# An antibody Fv against stage V sporulation protein SpoVS

The starting design is a 226-residue antibody Fv that sits across a helix and the N-terminal strand of its target, stage V sporulation protein SpoVS from Bacillota. Every structure and outcome here is computed, and none is measured.

Target sequence: MSIQVLKVSGNSNINAVADTINKYVDEYGIVHIDAIGVKATYMTVKALIQAVEYLVSKGYRFNLRPYYVKVNTAGNDIQPISKTAIRWTLIAKGK

Starting design: VH: QVQLVQSGAEVKKPGASVKVSCKASGYTFTDYAIHWVRQAPGQGLEWMGYIKPNNGNTKYNEKFKGKATMTSDTSASTAYMELSSLRSDDTAVYYCARAGQSSLAFGYWGQGTTVTVSS VL: DIVMTQSPSTLSASVGDRVTITCKASQSILYLVAWYQQKPGKAPKLLISDASNLASGVPSRFSGSGSGTEFTLTISSLQPDDFATYFCQQYASSNETFGQGTKLEIK

The predicted pose of the binder on its target:
Amino acid sequence: MSIQVLKVSGNSNINAVADTINKYVDEYGIVHIDAIGVKATYMTVKALIQAVEYLVSKGYRFNLRPYYVKVNTAGNDIQPISKTAIRWTLIAKGK
Amino acid sequence: QVQLVQSGAEVKKPGASVKVSCKASGYTFTDYAIHWVRQAPGQGLEWMGYIKPNNGNTKYNEKFKGKATMTSDTSASTAYMELSSLRSDDTAVYYCARAGQSSLAFGYWGQGTTVTVSS
Amino acid sequence: DIVMTQSPSTLSASVGDRVTITCKASQSILYLVAWYQQKPGKAPKLLISDASNLASGVPSRFSGSGSGTEFTLTISSLQPDDFATYFCQQYASSNETFGQGTKLEIK
Repeated sequence: MSIQVLKVSGNSNINAVADTINKYVDEYGIVHIDAIGVKATYMTVKALIQAVEYLVSKGYRFNLRPYYVKVNTAGNDIQPISKTAIRWTLIAKGK
Repeated sequence: QVQLVQSGAEVKKPGASVKVSCKASGYTFTDYAIHWVRQAPGQGLEWMGYIKPNNGNTKYNEKFKGKATMTSDTSASTAYMELSSLRSDDTAVYYCARAGQSSLAFGYWGQGTTVTVSS
Repeated sequence: DIVMTQSPSTLSASVGDRVTITCKASQSILYLVAWYQQKPGKAPKLLISDASNLASGVPSRFSGSGSGTEFTLTISSLQPDDFATYFCQQYASSNETFGQGTKLEIK
């Protein structure tokens, strides 16, 4: 079974990202969140704070781990470019 | 290959109930939620909810709480949806669906079960 | 609930035409949009996931784009097999919702 990956950009709406994280946690108990670059990373951190506050309010137990991963992107060039993303893995076990 | 096979068409009187089945094959049944989607005649698609077979947890669209009950039987790899207190406006095609491997979009659909409620 | 509004509701077109169908969300849903094709008496078939990812076995004349609140499905050169009803779907929120559908008819 593949773990769902939510990709966050610098233009992402913070509330929408947080709501989607919570949906994935409610449905699957686990989600990967990927961000490339400073603005996307900032948006992701703000969204994760909202998502964790929701999980605490619902009595979830959770684990949140950031780490680096390599991802392929479709740039403006003819060939895709491998870039380093920060991935957060959020695992939650509900009450 | 993933396959969702639903039970056959049903004709019911108002006030009756009906239980639609969705038998899954080609994957580990407990790894994915089974979603239910309604389509009234000539109308669009309407998400009803899901069941997670691994633990029996359900989520219902508020519109269908009290109308629909979703269950599963892991030993038979089968999900069920029961509709109670049927009314003529419950006449619809009911689909089961499963998310794809890399996205939550519904990559797999049952063939649909037509439920007709008439006097 | 997030309302998904499709336009147009009905579209008449000829084989070979470029066709665009639009879906607008009442709030941001990021890229978490799917497009489905449905023919009479058949289950919906997934065409596009995550706004722009072509599903396996779907012809390359189909494409999707958009993010945030506005999304498009494009058929670059309409074929006879493409006359069907098309639905968008958001799966960003817990209560998933579909657009009302766009019926694509032969002219």

Binder residues are labelled VH or VL, and numbering is sequential along each chain rather than following an antibody scheme.

VH covers the C-terminal end of the helix. VH Tyr50 and Lys52 rest against target Glu27, VH Leu104 lies among target Gln4, Tyr24 and Tyr28, and VH Asp31 reaches target Met1. VL Ser28, Leu30 and Leu32 follow the target from Asn13 to Thr20, while VL Tyr31 meets the strand at target Leu6 and Lys7. The backbone of CDR-L3 hydrogen-bonds to target Thr20 and Lys23. VL Glu96 forms a salt bridge with that lysine but also lies near the like charge of target Glu27.

## Around target Glu27 and Tyr28

Round 1 introduces VH p.Lys52Trp, which is predicted to make the Fv a better binder than the starting design. Both residues at this CDR-H2 position lie against target Glu27 and hydrogen-bond to its backbone, but the tryptophan also reaches target Tyr28. Contact between the aromatic rings plausibly supplies the gain. The variant becomes the template, the best design so far, on which further mutations are made.

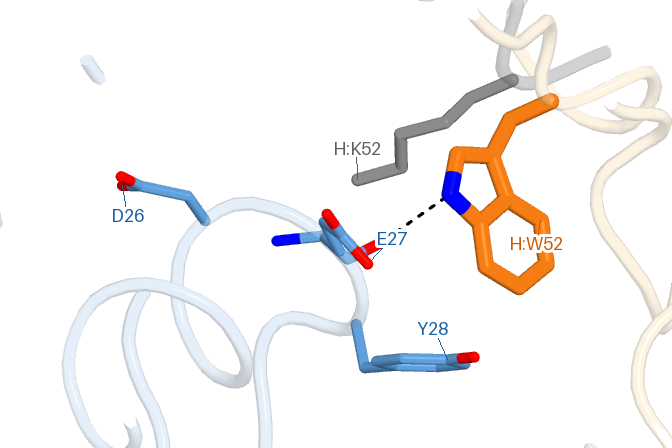
VH p.Lys52Trp, with the old side chain in gray, the new one in orange and target Asp26, Glu27 and Tyr28 in blue. These views use one predicted model apiece and draw its polar contacts as dashes; only those that persist from model to model count as bonds in the text.

Round 2 combines VH p.Tyr50Val, VL p.Tyr91Leu and VL p.Ser94Asn, and predicted affinity declines steeply from the template. Beforehand, VH Tyr50 leans on target Glu27, the VL Tyr91 backbone bonds to target Lys23, and VL Ser94 grazes both target residues. The variant cannot be placed reliably on the target. Removing two aromatic rings may undermine the binding surface, but no single mutation can be blamed, and none is kept.

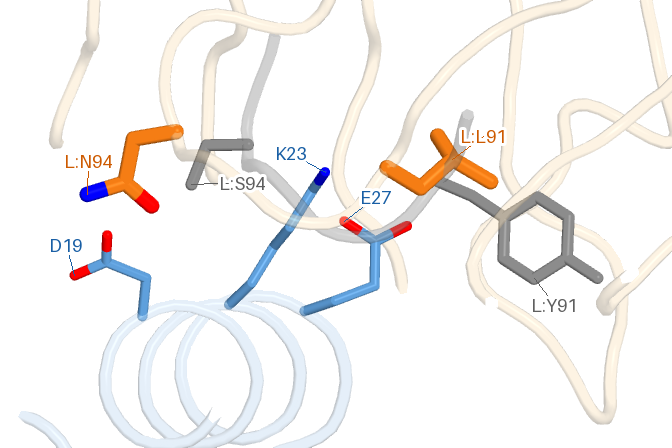
VL p.Ser94Asn and VL p.Tyr91Leu with target Asp19, Lys23 and Glu27.

Round 3 evaluates VH p.Trp52Leu, which hurts predicted binding. The leucine only brushes target Glu27 and Tyr28 and lacks the tryptophan's hydrogen bond. Backbone bonds from VH Gln101 to target Ser2 and from VL Tyr91 to target Lys23 also disappear. Leucine probably suits this spot less because it is shorter and has no side-chain donor. The template keeps tryptophan.

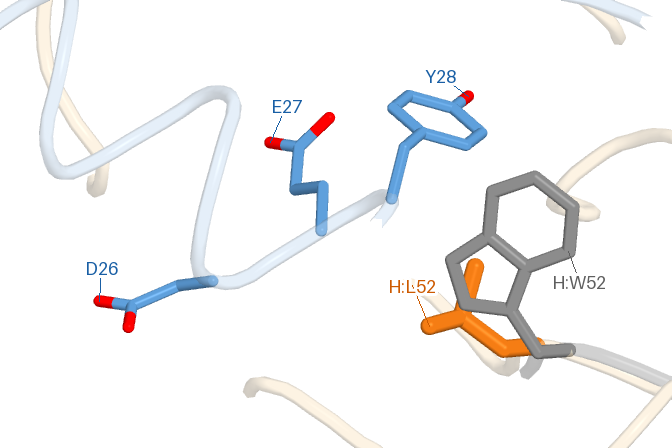
VH p.Trp52Leu with target Asp26, Glu27 and Tyr28.

Carrying VH p.Ala33Pro in round 4, the Fv is expected to be a stronger binder than the template. The alanine in CDR-H1 has no lasting contact with the target, whereas the proline rests against target Tyr28. Proline rings pack well on aromatic faces, and the restricted backbone may also steady the loop. This mutation joins the template.

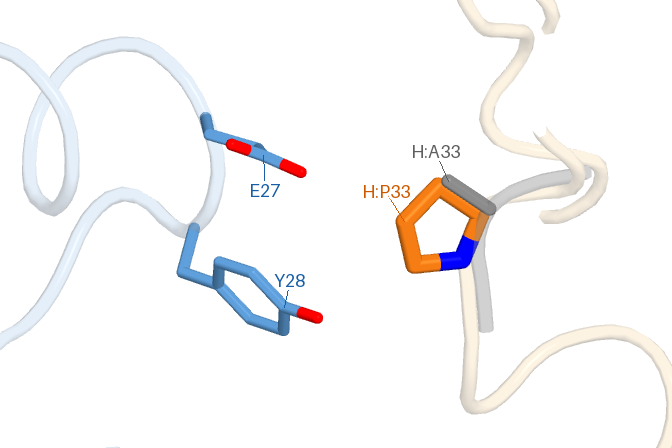
VH p.Ala33Pro with target Glu27 and Tyr28.

## Between the helix and the N-terminal strand

Round 5 tests VH p.Leu104Met, and the predicted effect is inconsequential. In CDR-H3, the methionine retains the leucine's contacts with target Gln4, Tyr24 and Tyr28 and extends to target Lys23 and Glu27. The wider reach brings no evident gain, perhaps because a flexible side chain costs more to hold still. The template is unchanged.

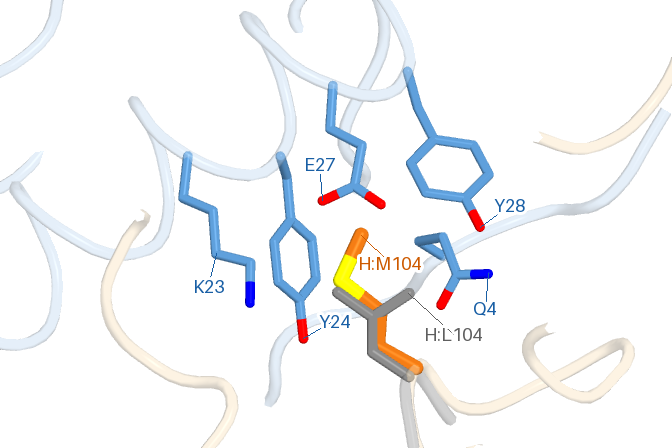
VH p.Leu104Met with target Gln4, Lys23, Tyr24, Glu27 and Tyr28.

In round 6, the Fv carrying VH p.Gln101Lys is computed to bind comparably to the template. The glutamine's backbone hydrogen bond to target Ser2 gives way to glancing contact with target Ser2, Ile3 and Gln4. That bond, near the end of the target chain, appears to contribute little. The mutation is not kept.

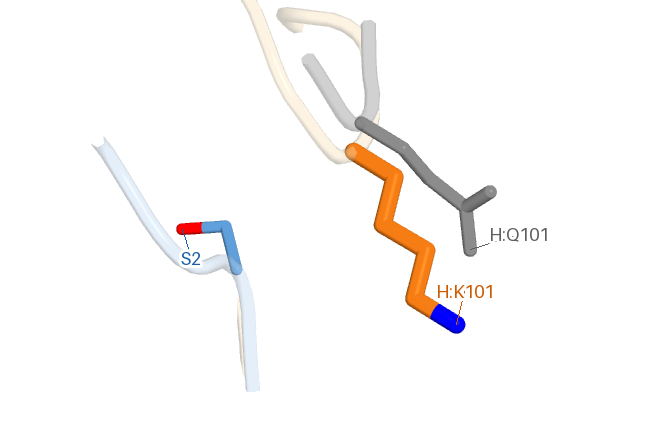
VH p.Gln101Lys with target Ser2.

Round 7 brings together VH p.Trp52Lys, VH p.Leu104Met and VL p.Ile29Val, which are predicted to make a better binder relative to the template. The tryptophan touches target Tyr28 and bonds to the backbone of target Glu27; the restored lysine lies along Glu27 and bonds to the backbone of target Asp26. VH Met104 adds target Glu27 to the leucine's contacts. Neither residue at VL position 29, in CDR-L1, touches the target steadily.

The contacts do not show where the gain arises, and the methionine alone makes no clear difference in round 5. One possibility is that, with VH Pro33 covering target Tyr28, a positive charge beside the acidic end of the helix is now more useful than an aromatic ring. All three mutations enter the template.

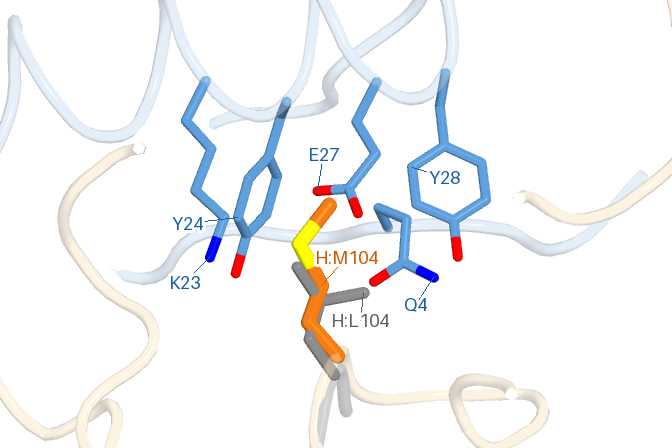
VH p.Leu104Met, one of the round 7 mutations, with target Gln4, Lys23, Tyr24, Glu27 and Tyr28.

## CDR-L3 along the helix

Round 8 makes VL p.Ala92His, and computed affinity falls far below that of the template. The alanine bonds to target Thr20 through its backbone. The histidine also bonds to Thr20 and reaches target Ala16, but VL Ser28 loses its packing against target Asn13, as does VL Glu96 against target Lys23. The larger ring may shift VL out of its seat on the helix, and alanine stays.

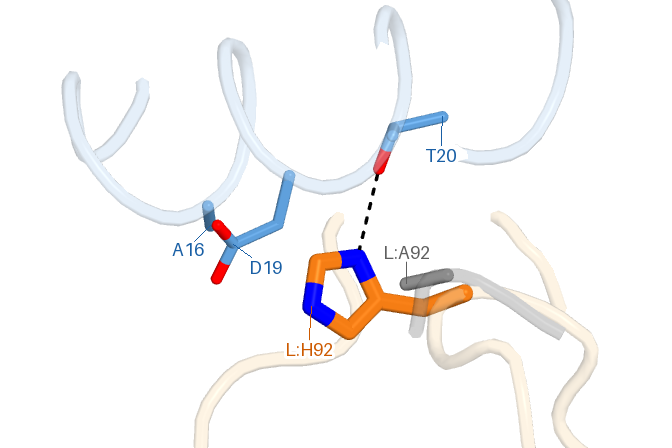
VL p.Ala92His with target Ala16, Asp19 and Thr20.

Round 9 evaluates VL p.Tyr91Glu, which badly hurts modelled binding. The tyrosine's backbone hydrogen-bonds to target Lys23, while the variant has no dependable bound arrangement. Glutamate has the same backbone, so the likelier cause is loss of a ring that supports the loop, possibly worsened by the new charge. This is consistent with round 2, where the ring is also removed. The mutation is dropped.

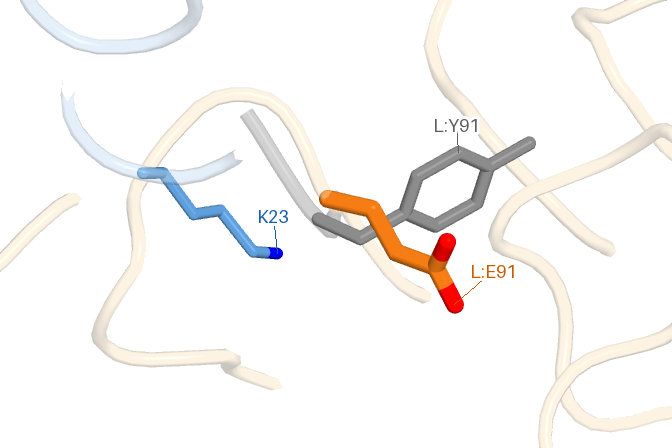
VL p.Tyr91Glu, laid onto the earlier design's pose, with target Lys23.

## CDR-H3 beside target Gln4 and Tyr28

Round 10 tests VH p.Ser103Leu, and the predicted verdict is neutral. Serine and leucine both just skim target Gln4, so the added hydrophobic surface seems to find no partner. VH Tyr32 loses contact with target Ser2 and VH His35 loses its hydrogen bond to target Glu27, with no apparent net cost. The template retains serine.

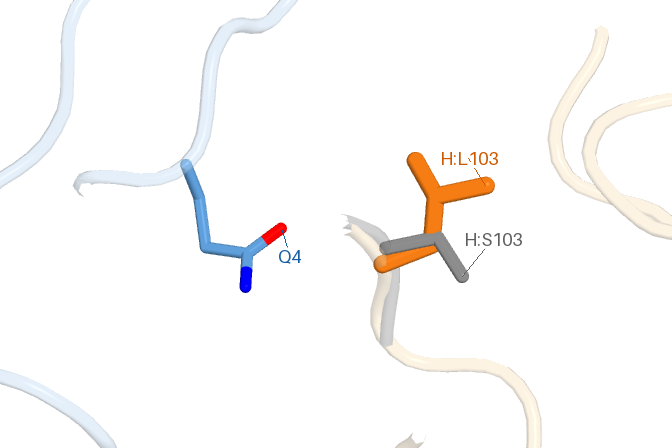
VH p.Ser103Leu with target Gln4.

In round 11, the Fv with VH p.Ser103Asn is computed to bind on a par with the template. The asparagine touches target Gln4 as lightly as the serine does and is not kept. With polar and nonpolar replacements faring alike, this position looks tolerant.

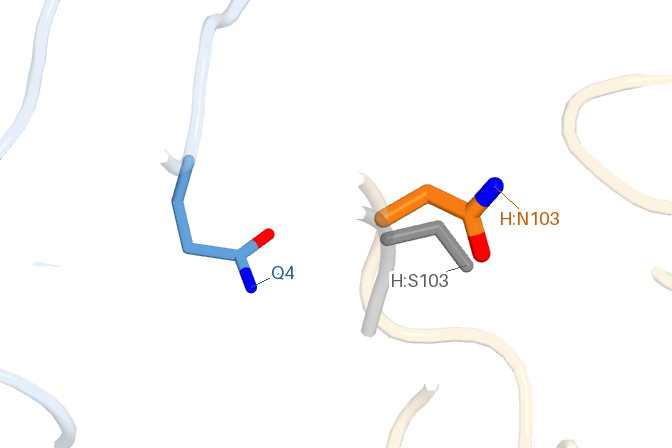
VH p.Ser103Asn with target Gln4.

Round 12 introduces VH p.Ala99Leu, which is predicted to make a far poorer binder than the template. The alanine scarcely reaches target Tyr28, and the leucine presses against it. VH Lys52 gains a bond to the backbone of target Glu27, but VH Met104 loses contact with that glutamate. Extra bulk at the base of CDR-H3 probably crowds a space that is already well filled, so alanine stays.

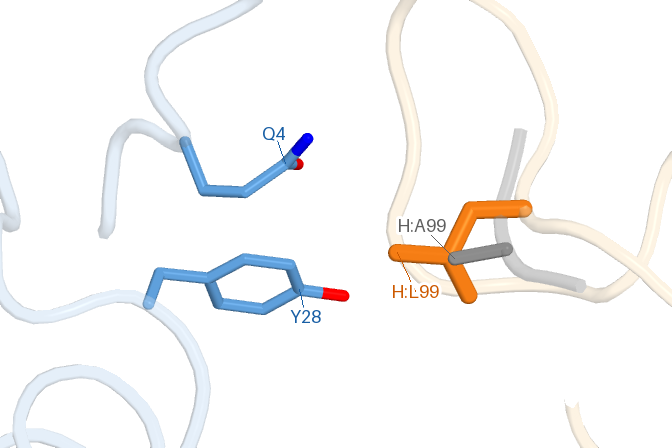
VH p.Ala99Leu with target Gln4 and Tyr28.

## Polar positions in CDR-L3 and CDR-H1

Carrying VL p.Ser93Asn in round 13, the Fv is expected to bind much as the template does. The backbone hydrogen bond to target Lys23 survives. VH Tyr32 gains contact with target Tyr28, and VL Ala92 gains a backbone-to-backbone bond with target Thr20. Meanwhile, target Lys23 loses its bond to VL Tyr91 and its packing with VL Glu96. These shifts may cancel, and the mutation is not kept.

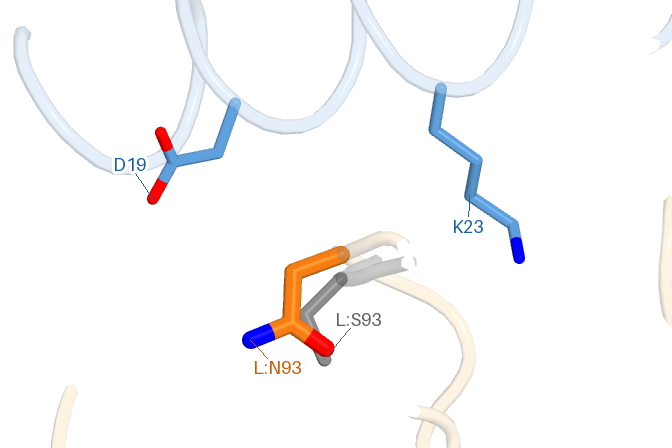
VL p.Ser93Asn with target Asp19 and Lys23.

Round 14 makes VH p.His35Glu, and predicted affinity drops sharply from the template. The histidine hydrogen-bonds to target Glu27, and with glutamate no convincing complex emerges. The bond is lost at little apparent cost in round 10, so repulsion is the more plausible cause: the mutation puts a carboxylate beside target Glu27, which already has VL Glu96 nearby. Histidine remains.

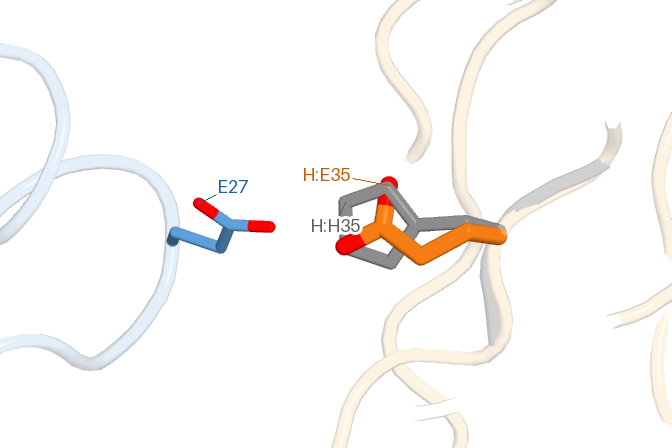
VH p.His35Glu, laid onto the earlier design's pose, with target Glu27.

Round 15 tests VH p.Asp31Tyr, which is inconsequential for predicted binding. The aspartate hydrogen-bonds to the backbone of target Met1, and the tyrosine lies against that residue instead. At a probably mobile terminus, this looks like an even trade. The template is unchanged.

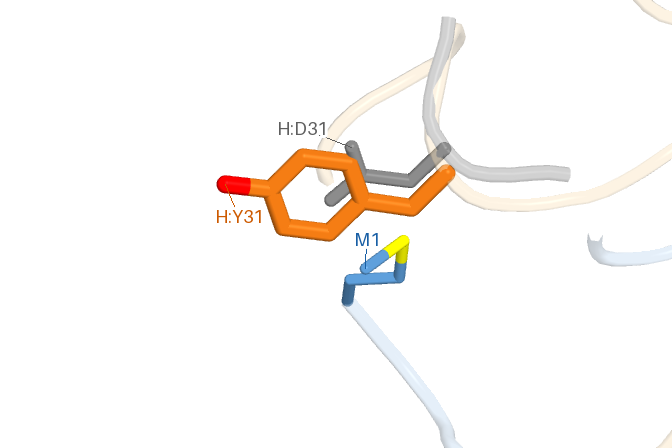
VH p.Asp31Tyr with target Met1.

In round 16, the Fv carrying VL p.Ser94Thr is modelled as binding comparably to the template. Both small hydroxyl-bearing residues only graze target Lys23, and the added methyl group seems to gain nothing. Serine is retained.

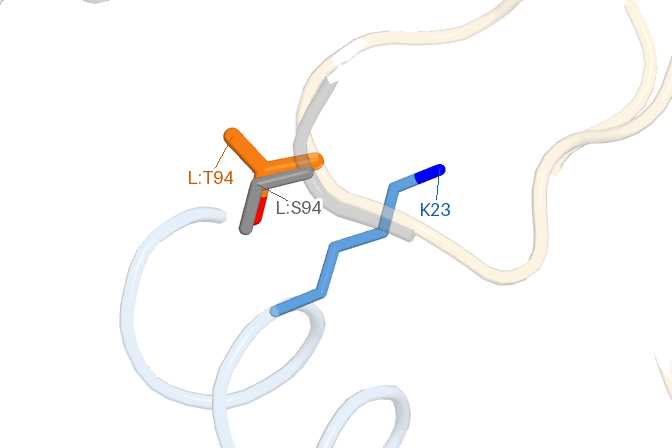
VL p.Ser94Thr with target Lys23.

## The whole interface

The best design is the template from round 7, which is predicted to bind far better than the start and has a confidently modelled interface. It carries VH p.Ala33Pro, VH p.Leu104Met and VL p.Ile29Val, with VH position 52 back at lysine.

Final design: VH: QVQLVQSGAEVKKPGASVKVSCKASGYTFTDYPIHWVRQAPGQGLEWMGYIKPNNGNTKYNEKFKGKATMTSDTSASTAYMELSSLRSDDTAVYYCARAGQSSMAFGYWGQGTTVTVSS VL: DIVMTQSPSTLSASVGDRVTITCKASQSVLYLVAWYQQKPGKAPKLLISDASNLASGVPSRFSGSGSGTEFTLTISSLQPDDFATYFCQQYASSNETFGQGTKLEIK

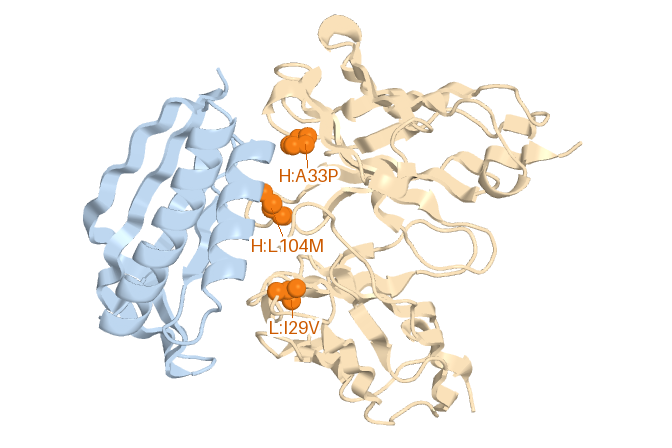
The final complex, with the target in pale blue, the binder in pale orange and the side chains that differ from the start as orange spheres.

## What SpoVS wants from a binder

The predictions favor a close fit around target Tyr24, Glu27 and Tyr28. Proline at VH 33 and a medium-sized hydrophobic residue at VH 104, methionine or leucine, cover the aromatic patch. Target Glu27 is met by VH His35, VH Tyr50 and a long hydrogen-bond donor at VH 52, where lysine and tryptophan both serve and leucine does less well than tryptophan.

In VL, the favored design keeps hydrophobic Leu30 and Leu32 on the helix and Tyr31 on the strand, although none of these is varied. The CDR-L3 backbone holds target Thr20 and Lys23, with VL Glu96 supplying the salt bridge. This loop appears to need tyrosine at VL 91 and a small residue at VL 92.

The predictions disfavor bulk at VH 99 and VL 92, even when it creates new contacts, and they disfavor glutamate at VH 35 and VL 91. The single mutations tried at VH 31, 101 and 103 and at VL 93 and 94 are tolerated but offer no predicted gain.